The target was a plasmid-related protein from Pseudomonadota.

Target sequence: MSATLTTLKERYSVLLTLAQLAEVLNRSPDGLRISLSSSQSDWADQINSTKVKIGRRVYFRTEGIARLIDEAFSAHDS

Starting nanobody (VHH), numbered sequentially along its chain: QVQLQESGGGLVQAGGSLRLSCTTSGMTSDDPIVSWFRQAPGEEREFVGAILPGLGTTDYADSVKGRFTISRDNAKNTFYLQMNSLKTEDTAVYYCAKMPLNGRANGAESQDYWGQGTQVTVSS

Co-folded model of the target and the binder:
Amino acid sequence: MSATLTTLKERYSVLLTLAQLAEVLNRSPDGLRISLSSSQSDWADQINSTKVKIGRRVYFRTEGIARLIDEAFSAHDS
Amino acid sequence: QVQLQESGGGLVQAGGSLRLSCTTSGMTSDDPIVSWFRQAPGEEREFVGAILPGLGTTDYADSVKGRFTISRDNAKNTFYLQMNSLKTEDTAVYYCAKMPLNGRANGAESQDYWGQGTQVTVSS
């Protein structure tokens, strides 16, 4: 388990709300909501691929977000 | 538009310390990762380190590990590069930059926004 995933699970558990994801990304919740709903960028697609709907509520899988962060900070594949 | 401005550069003796600042202003961007790069004359921009401010996750180039630290001031949306035990090889123009989560922090081509740079000169 990566240090990123450990930190996210300790702070937020296994699912992130939009507000919690906004904290992780240093964004306003409203700004993030707009970007994710209207954007056609690869960035938004990757975030939205972690999305889980439970009834009318939207969450983001913590493991998916951790993977994206770890990939951004990876220097090598080796 | 997101605007980045570095400050705090100057002349310092080898072994000394210096703190650079990167202030962001303008529209909020989707780019969550803040990076520092440096460029010596005649060379390409070199990765120094990066931070994901919301979690405090950091990474550093091997050449600066243990000597340089990236941090932020939550109240002012300002990012710092604390440089300790400076060497003449650290002489360069230092840039802050921002990138999206789907890039590589150590890749100059992944950065969407760049500051104008601040000169750091380390004398022996």
């Amino acid at each position: 388990m990566s240090a990123t995933l450990t930190t996210l699970k300790e702070r937020y558990s296994v699912l992130l709300t939009l507000a919690q994801l906004a904290e992780v990304l240093n964004r306003s919740p409203d700004g993030l909501r707009i970007s994710l709903s209207s954007s056609q960028s690869d960035w938004a697609d990757q975030i939205n691929s972690t999305k889980v709907k439970i009834g009318r509520r939207v969450y983001f899988r913590t493991e998916g977000i951790a993977r994206l962060i770890d990939e951004a900070f990876s220097a090598h594949d080796s | 538009q997101v605007q980045l401005q570095e400050s705090g550069g100057g002349l310092v003796q080898a072994g000394g310390s210096l703190r650079l600042s990167c202030t962001t202003s303008g529209m909020t961007s989707d780019d969550p990762i803040v990076s520092w790069f440096r460029q010596a004359p005649g060379e390409e921009r070199e990765f120094v380190g990066a931070i994901l401010p919301g979690l405090g996750t950091t990474d550093y180039a091997d050449s600066v590990k243990g000597r340089f630290t990236i941090s932020r001031d939550n109240a002012k949306n300002t990012f710092y590069l604390q440089m300790n035990s400076l060497k003449t090889e650290d002489t360069a123009v230092y840039y802050c930059a921002k990138m999206p989560l789907n890039g590589r922090a150590n890749g100059a081509e992944s950065q969407d926004y760049w500051g104008q740079g601040t000169q750091v000169t380390v004398s022996s």

All structures and binding outcomes were computed, and none was measured experimentally.

Trial 1 changed binder Thr58 to Asn in CDR2, where the threonine had only grazed target Phe73. The predicted verdict was reduced binding, and the starting design remained the running best. The variant could not be placed reliably on the target, and so slight an original contact did not explain the loss.

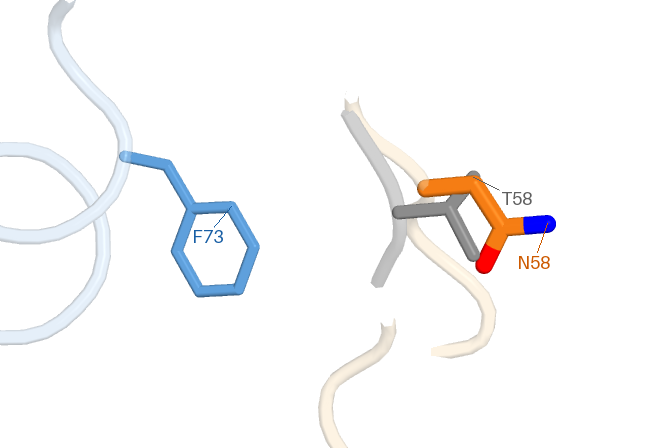
Thr58 to Asn, overlaid on the earlier pose, with the old side chain gray, the new one orange and target Phe73 blue. These views use one predicted model apiece and draw its polar contacts as dashes; some don't hold up in repeat predictions, and the text doesn't count them.

Trial 2 combined Ala50 to Met in CDR2 with Leu101 to Met in CDR3. The alanine had rested against target Phe73, and the leucine against target Leu68 and Ile69. The pair was flagged as probably far looser than the running best. No dependable complex emerged. Either longer side chain may have fitted poorly against this helical surface.

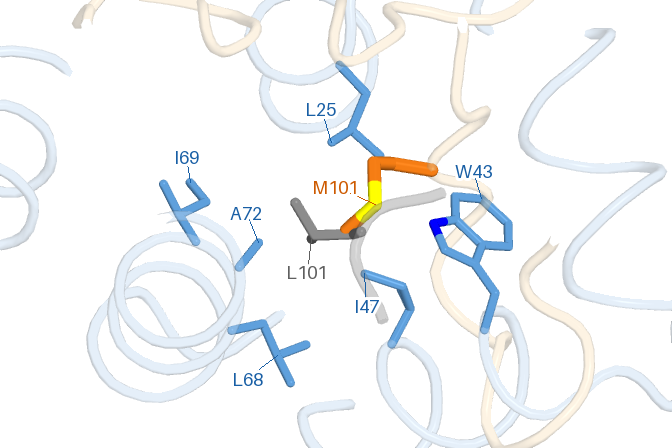
Leu101 to Met, overlaid on the earlier pose near target Leu25, Leu68 and Ile69.

Trial 3 changed binder Leu55 to Asp, Asn102 to Ser and Asn106 to Ile. The leucine had contacted target Leu8 and Val24, Asn102 had met target Trp43, and Asn106 had skimmed target Ser74 and Ala75. With these edits, predicted affinity fell sharply. The binding geometry was unresolved. Placing a carboxylate among nonpolar side chains was a plausible cause, although that edit was not isolated.

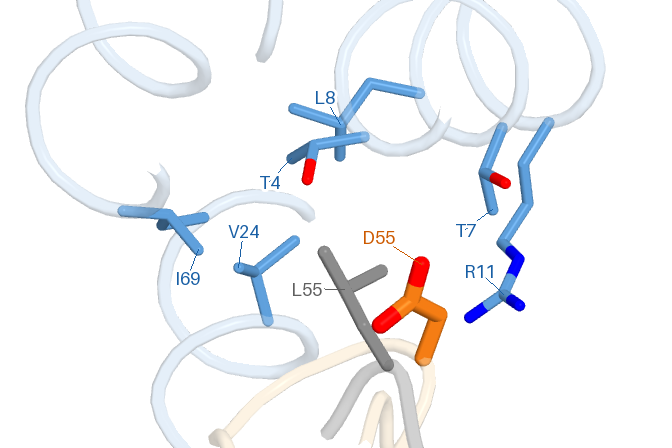
Leu55 to Asp, overlaid on the earlier pose near target Leu8, Arg11 and Val24.

Trial 4 changed Ala105 to Val in CDR3, where the backbone had hydrogen-bonded to that of target Ala72. The edit was a predicted winner and entered the running best. Valine kept the hydrogen bond and also packed against target Phe73, suggesting that its extra methyl groups covered more of the aromatic ring without disturbing the backbone pairing.

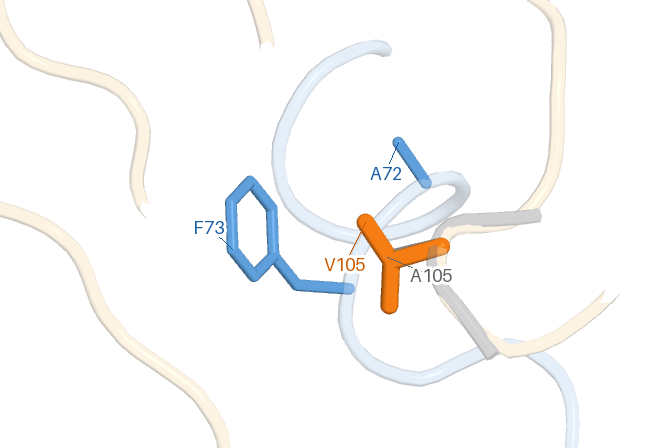
Ala105 to Val beside target Ala72 and Phe73.

Trial 5 paired Gly103 to Phe with Ala108 to Thr in CDR3. The glycine had lightly touched target Ala72, while the alanine had no persistent contact. The computed verdict was greatly reduced binding. No reliable pose was obtained. The loop may have needed glycine's small size or flexibility, but an effect of the threonine could not be excluded.

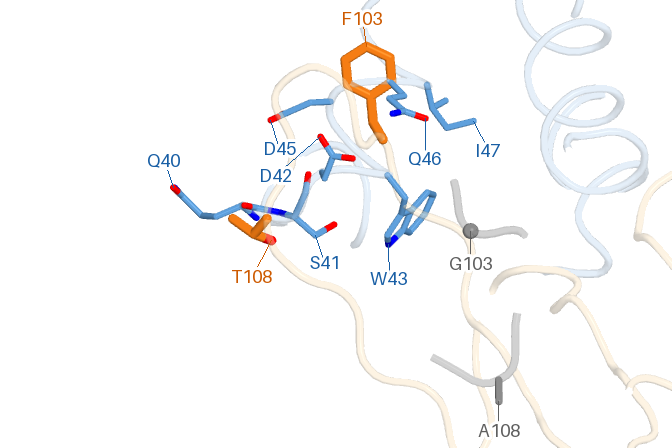
Gly103 to Phe and Ala108 to Thr, overlaid on the earlier pose with target Asp42, Trp43 and Gln46.

Trial 6 changed Gly54 to Trp in CDR2, where the glycine had made glancing contact with target Arg11, Glu23, Val24 and Asn26. This variant was expected to bind much more loosely than the running best. It could not be positioned with confidence, possibly because an indole ring was too bulky where the loop ran close to the target.

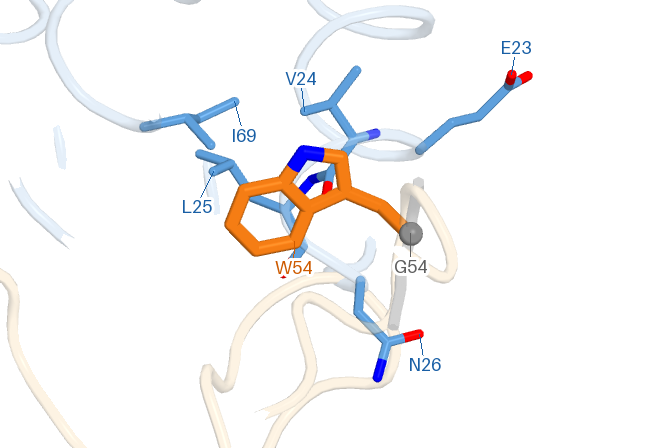
Gly54 to Trp, overlaid on the earlier pose near target Glu23, Val24 and Asn26.

Trial 7 changed Ile33 to Gln in CDR1, replacing a side chain that lay against target Phe73. Where this edit was made, modelled affinity dropped steeply. The new contacts could not be established, but a polar amide was probably a poor substitute for branched hydrocarbon next to the phenyl ring.

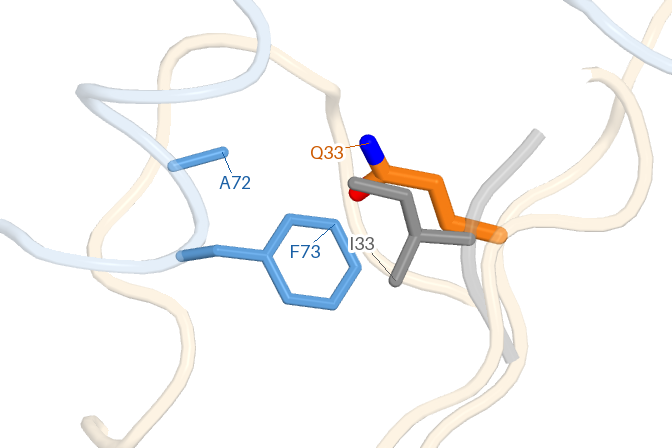
Ile33 to Gln, overlaid on the earlier pose beside target Ala72 and Phe73.

Trial 8 combined binder Leu101 to Met with Val105 to Asn. In the running best, the leucine touched target Leu25 and Ile69, while the valine bonded to the backbone of target Ala72 and leaned on target Phe73. The pair was a heavy loser for predicted binding. No trustworthy arrangement was found. Methionine's flexibility, asparagine's polarity or both may have weakened the nonpolar packing.

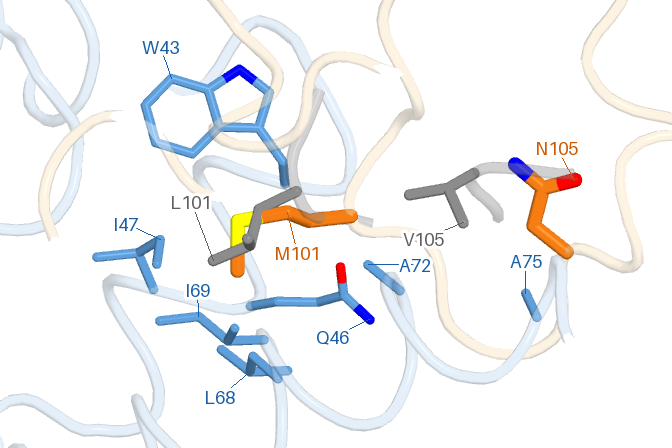
Leu101 to Met and Val105 to Asn with target Trp43, Leu68, Ile69 and Ala72.

Trial 9 changed Asn106 to Arg and Gly107 to Arg, at CDR3 positions that then had no lasting target contact. The predicted verdict was improved binding, and both edits were carried forward. Binder Arg106 packed against target Ala75, Arg107 brushed target Asp77, and binder Arg104 gained a hydrogen bond to the backbone of target Glu71. Longer reach and positive charge may have suited this acidic end of the target, though the two contributions were not separated.

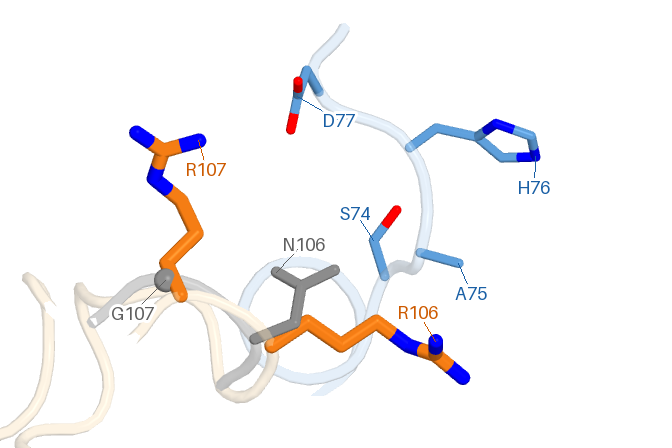
Asn106 to Arg and Gly107 to Arg near target Ser74, Ala75, His76 and Asp77.

Trial 10 changed binder Asn102 to Gln and Gly103 to Ser. The asparagine had lain against target Trp43, and the glycine had just reached target Ala72. The pair was flagged as probably looser than the running best. Both new residues kept the same partners, so the contacts did not explain the decline.

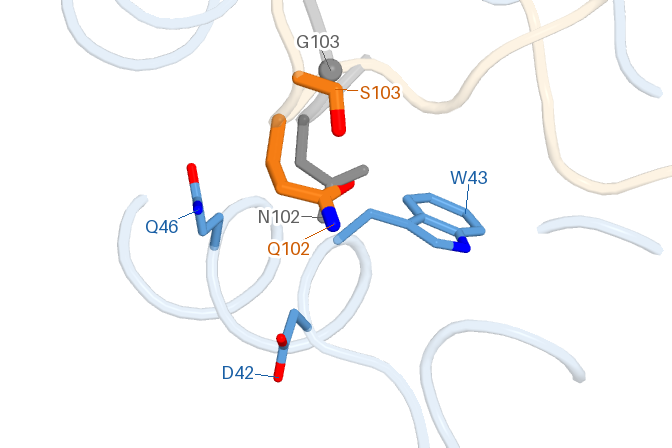
Asn102 to Gln and Gly103 to Ser near target Asp42, Trp43 and Gln46.

Trial 11 combined binder Ile33 to Leu, Ile51 to Val and Leu101 to Trp. Target Phe73 had been contacted firmly by Ile33 and marginally by Ile51, while Leu101 had sat against target Leu68 and Ile69. With these edits, computed affinity fell a long way. No credible pose resulted. Crowding by tryptophan seemed a likely cause, although reshaping the surface around target Phe73 could also have mattered.

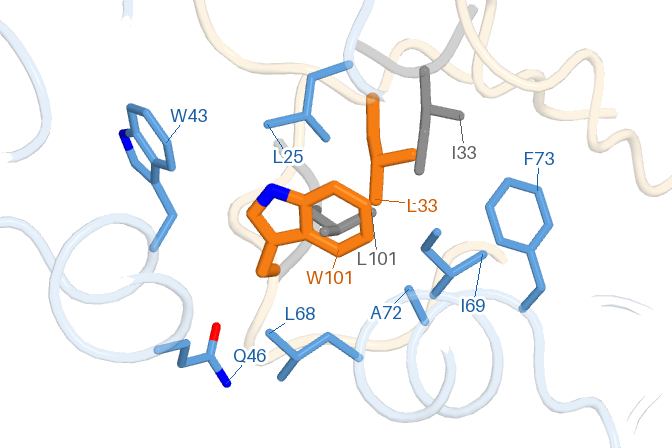
Leu101 to Trp and Ile33 to Leu with target Leu68, Ile69 and Phe73.

Trial 12 changed only binder Leu101 to Asp, again replacing the partner of target Leu68 and Ile69. The edit was predicted to be a loser by a wide margin. The complex was poorly defined. Aspartate is shorter and charged, and this hydrophobic patch probably offered little compensation for stripping water from it.

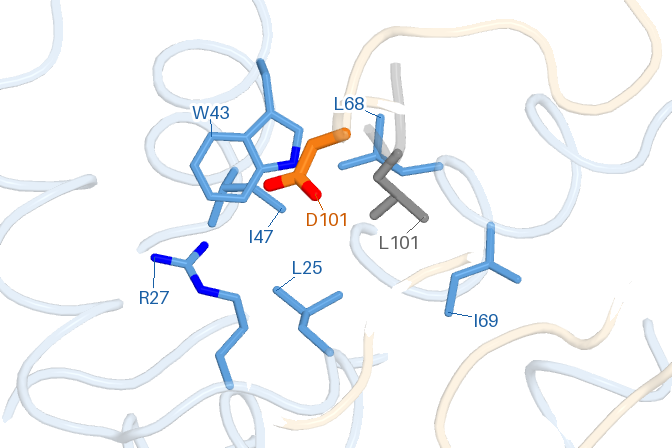
Leu101 to Asp, overlaid on the earlier pose among target Leu25, Trp43, Leu68 and Ile69.

Trial 13 changed binder Leu101 to Tyr at the same site, beside target Leu68 and Ile69. The modelled verdict was much weaker binding. Tyrosine contacted target Leu25, Ile47 and Ile69 but lost target Leu68. Its rigid ring and hydroxyl apparently suited the patch less well than leucine's compact aliphatic shape, even though it reached other residues.

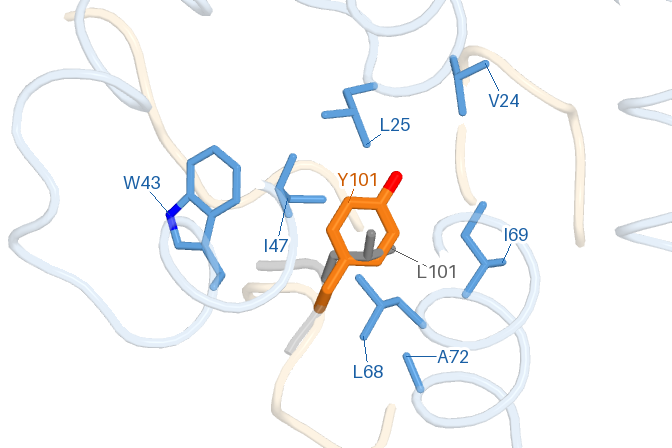
Leu101 to Tyr among target Leu25, Ile47, Leu68 and Ile69.

Trial 14 paired binder Gly54 to Thr with Gly103 to Ile. The backbone of Gly54 had hydrogen-bonded to target Arg11, and Gly103 had grazed target Ala72. The variant was flagged as probably far looser than the running best. Its placement remained uncertain. Both replacements branch close to the backbone and may have restricted loop conformations that glycine allowed.

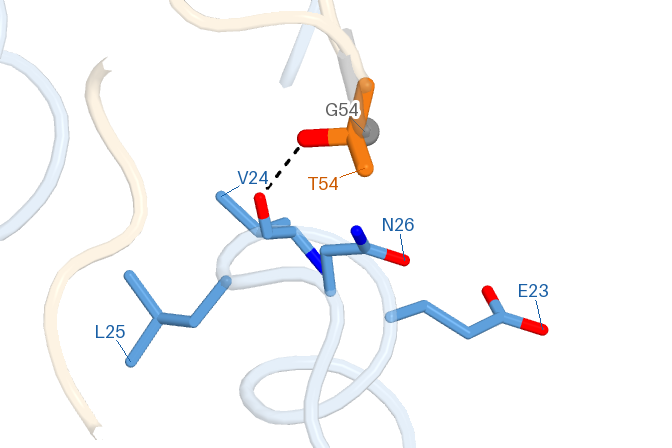
Gly54 to Thr near target Glu23, Val24, Leu25 and Asn26.

Trial 15 changed binder Pro32 to Lys and Gly54 to Gln. The proline had rested on target Leu25, and the glycine backbone had bonded to target Arg11. Where these edits were made, predicted affinity dropped markedly. Glutamine kept that bond, packed against target Val24 and Asn26, and hydrogen-bonded to the latter. Lysine, however, found no stable partner, and binder Asp30 lost its hydrogen bond to target Ser35. The losses in CDR1 may have outweighed the new contacts in CDR2.

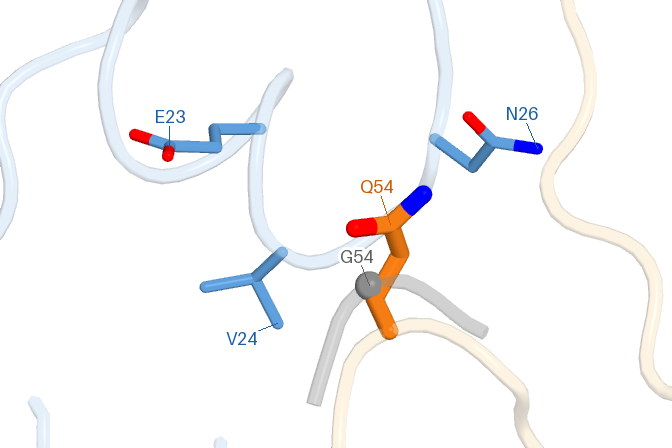
Gly54 to Gln beside target Glu23, Val24 and Asn26.

Trial 16 combined binder Leu52 to Phe with Arg106 to Lys. The leucine had contacted target Ile69 and Phe73, and the arginine target Ala75. The pair lost heavily in predicted binding. Phenylalanine kept both partners and added target Leu25, while lysine hydrogen-bonded to the backbone of target Phe73. Elsewhere, binder Leu101 lost target Leu68 and binder Asn102 lost target Trp43, suggesting that one or both edits had displaced CDR3.

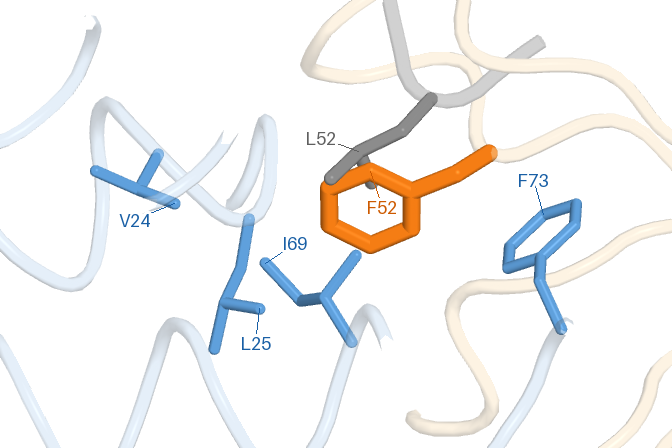
Leu52 to Phe among target Val24, Leu25, Ile69 and Phe73.

Trial 17 changed binder Pro53 to Ser, Asn102 to Thr and Ser110 to Asp. The proline had skimmed target Asn26, the asparagine had lain on target Trp43, and Ser110 had no consistent contact. The predicted verdict was improved binding, making this the running best. Ser53 packed against target Asn26 and Thr102 against target Asp42, Trp43 and Gln46, while Asp110 found no steady partner. Binder Gly54 and Leu55 gained main-chain hydrogen bonds with target Val24, and framework Lys76 gained a backbone hydrogen bond to target Asn26. Removing proline may have let CDR2 settle closer, and threonine may have fitted its site better, but no edit was tested alone.

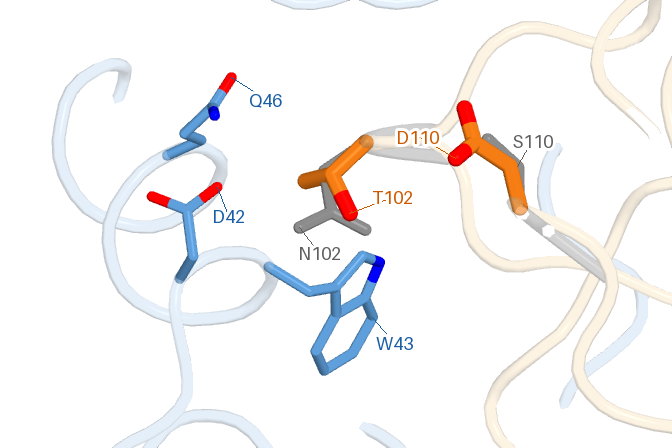
Asn102 to Thr and Ser110 to Asp, shown with target Asp42, Trp43 and Gln46.

The best design overall came from trial 17 and carried Pro53 to Ser, Asn102 to Thr, Ala105 to Val, Asn106 to Arg, Gly107 to Arg and Ser110 to Asp. Its predicted binding was far better than that of the start, with moderate confidence in the modelled interface.

Final sequence: QVQLQESGGGLVQAGGSLRLSCTTSGMTSDDPIVSWFRQAPGEEREFVGAILSGLGTTDYADSVKGRFTISRDNAKNTFYLQMNSLKTEDTAVYYCAKMPLTGRVRRAEDQDYWGQGTQVTVSS

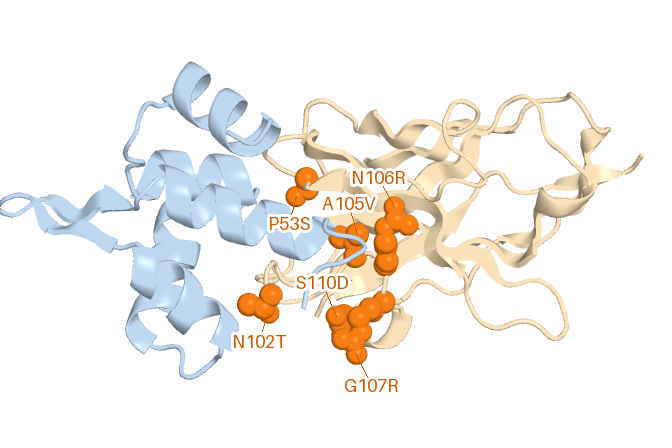
The final complex, with the target pale blue, the binder pale orange and side chains differing from the start as orange spheres.

Overall, the predictions favored an aliphatic core on the binder: Leu101 against target Leu68 and Ile69, Ile33, Leu52 and Val105 around target Phe73, and Leu55 against target Leu8. Single edits supported this most directly at binder positions 33, 101 and 105. Around that core, the favored design kept Pro32 on target Leu25 and Asp30 salt-bridged to target Arg27. Its small Ser53 and Gly54 lay along target Val24 and Asn26, Thr102 met target Trp43, and arginines at 106 and 107 lay near the target's acidic end, although most of this evidence came from combined edits.

The predictions disfavored polar or charged replacements in the core, aromatic residues at binder position 101, and every variant that replaced binder Gly54 or Gly103. Methionine at 101 and phenylalanine at 52 also fared poorly, but were tried only alongside other edits. Larger side chains that gained contacts were not favored when established packing against target Leu25, Trp43 or Leu68 was lost.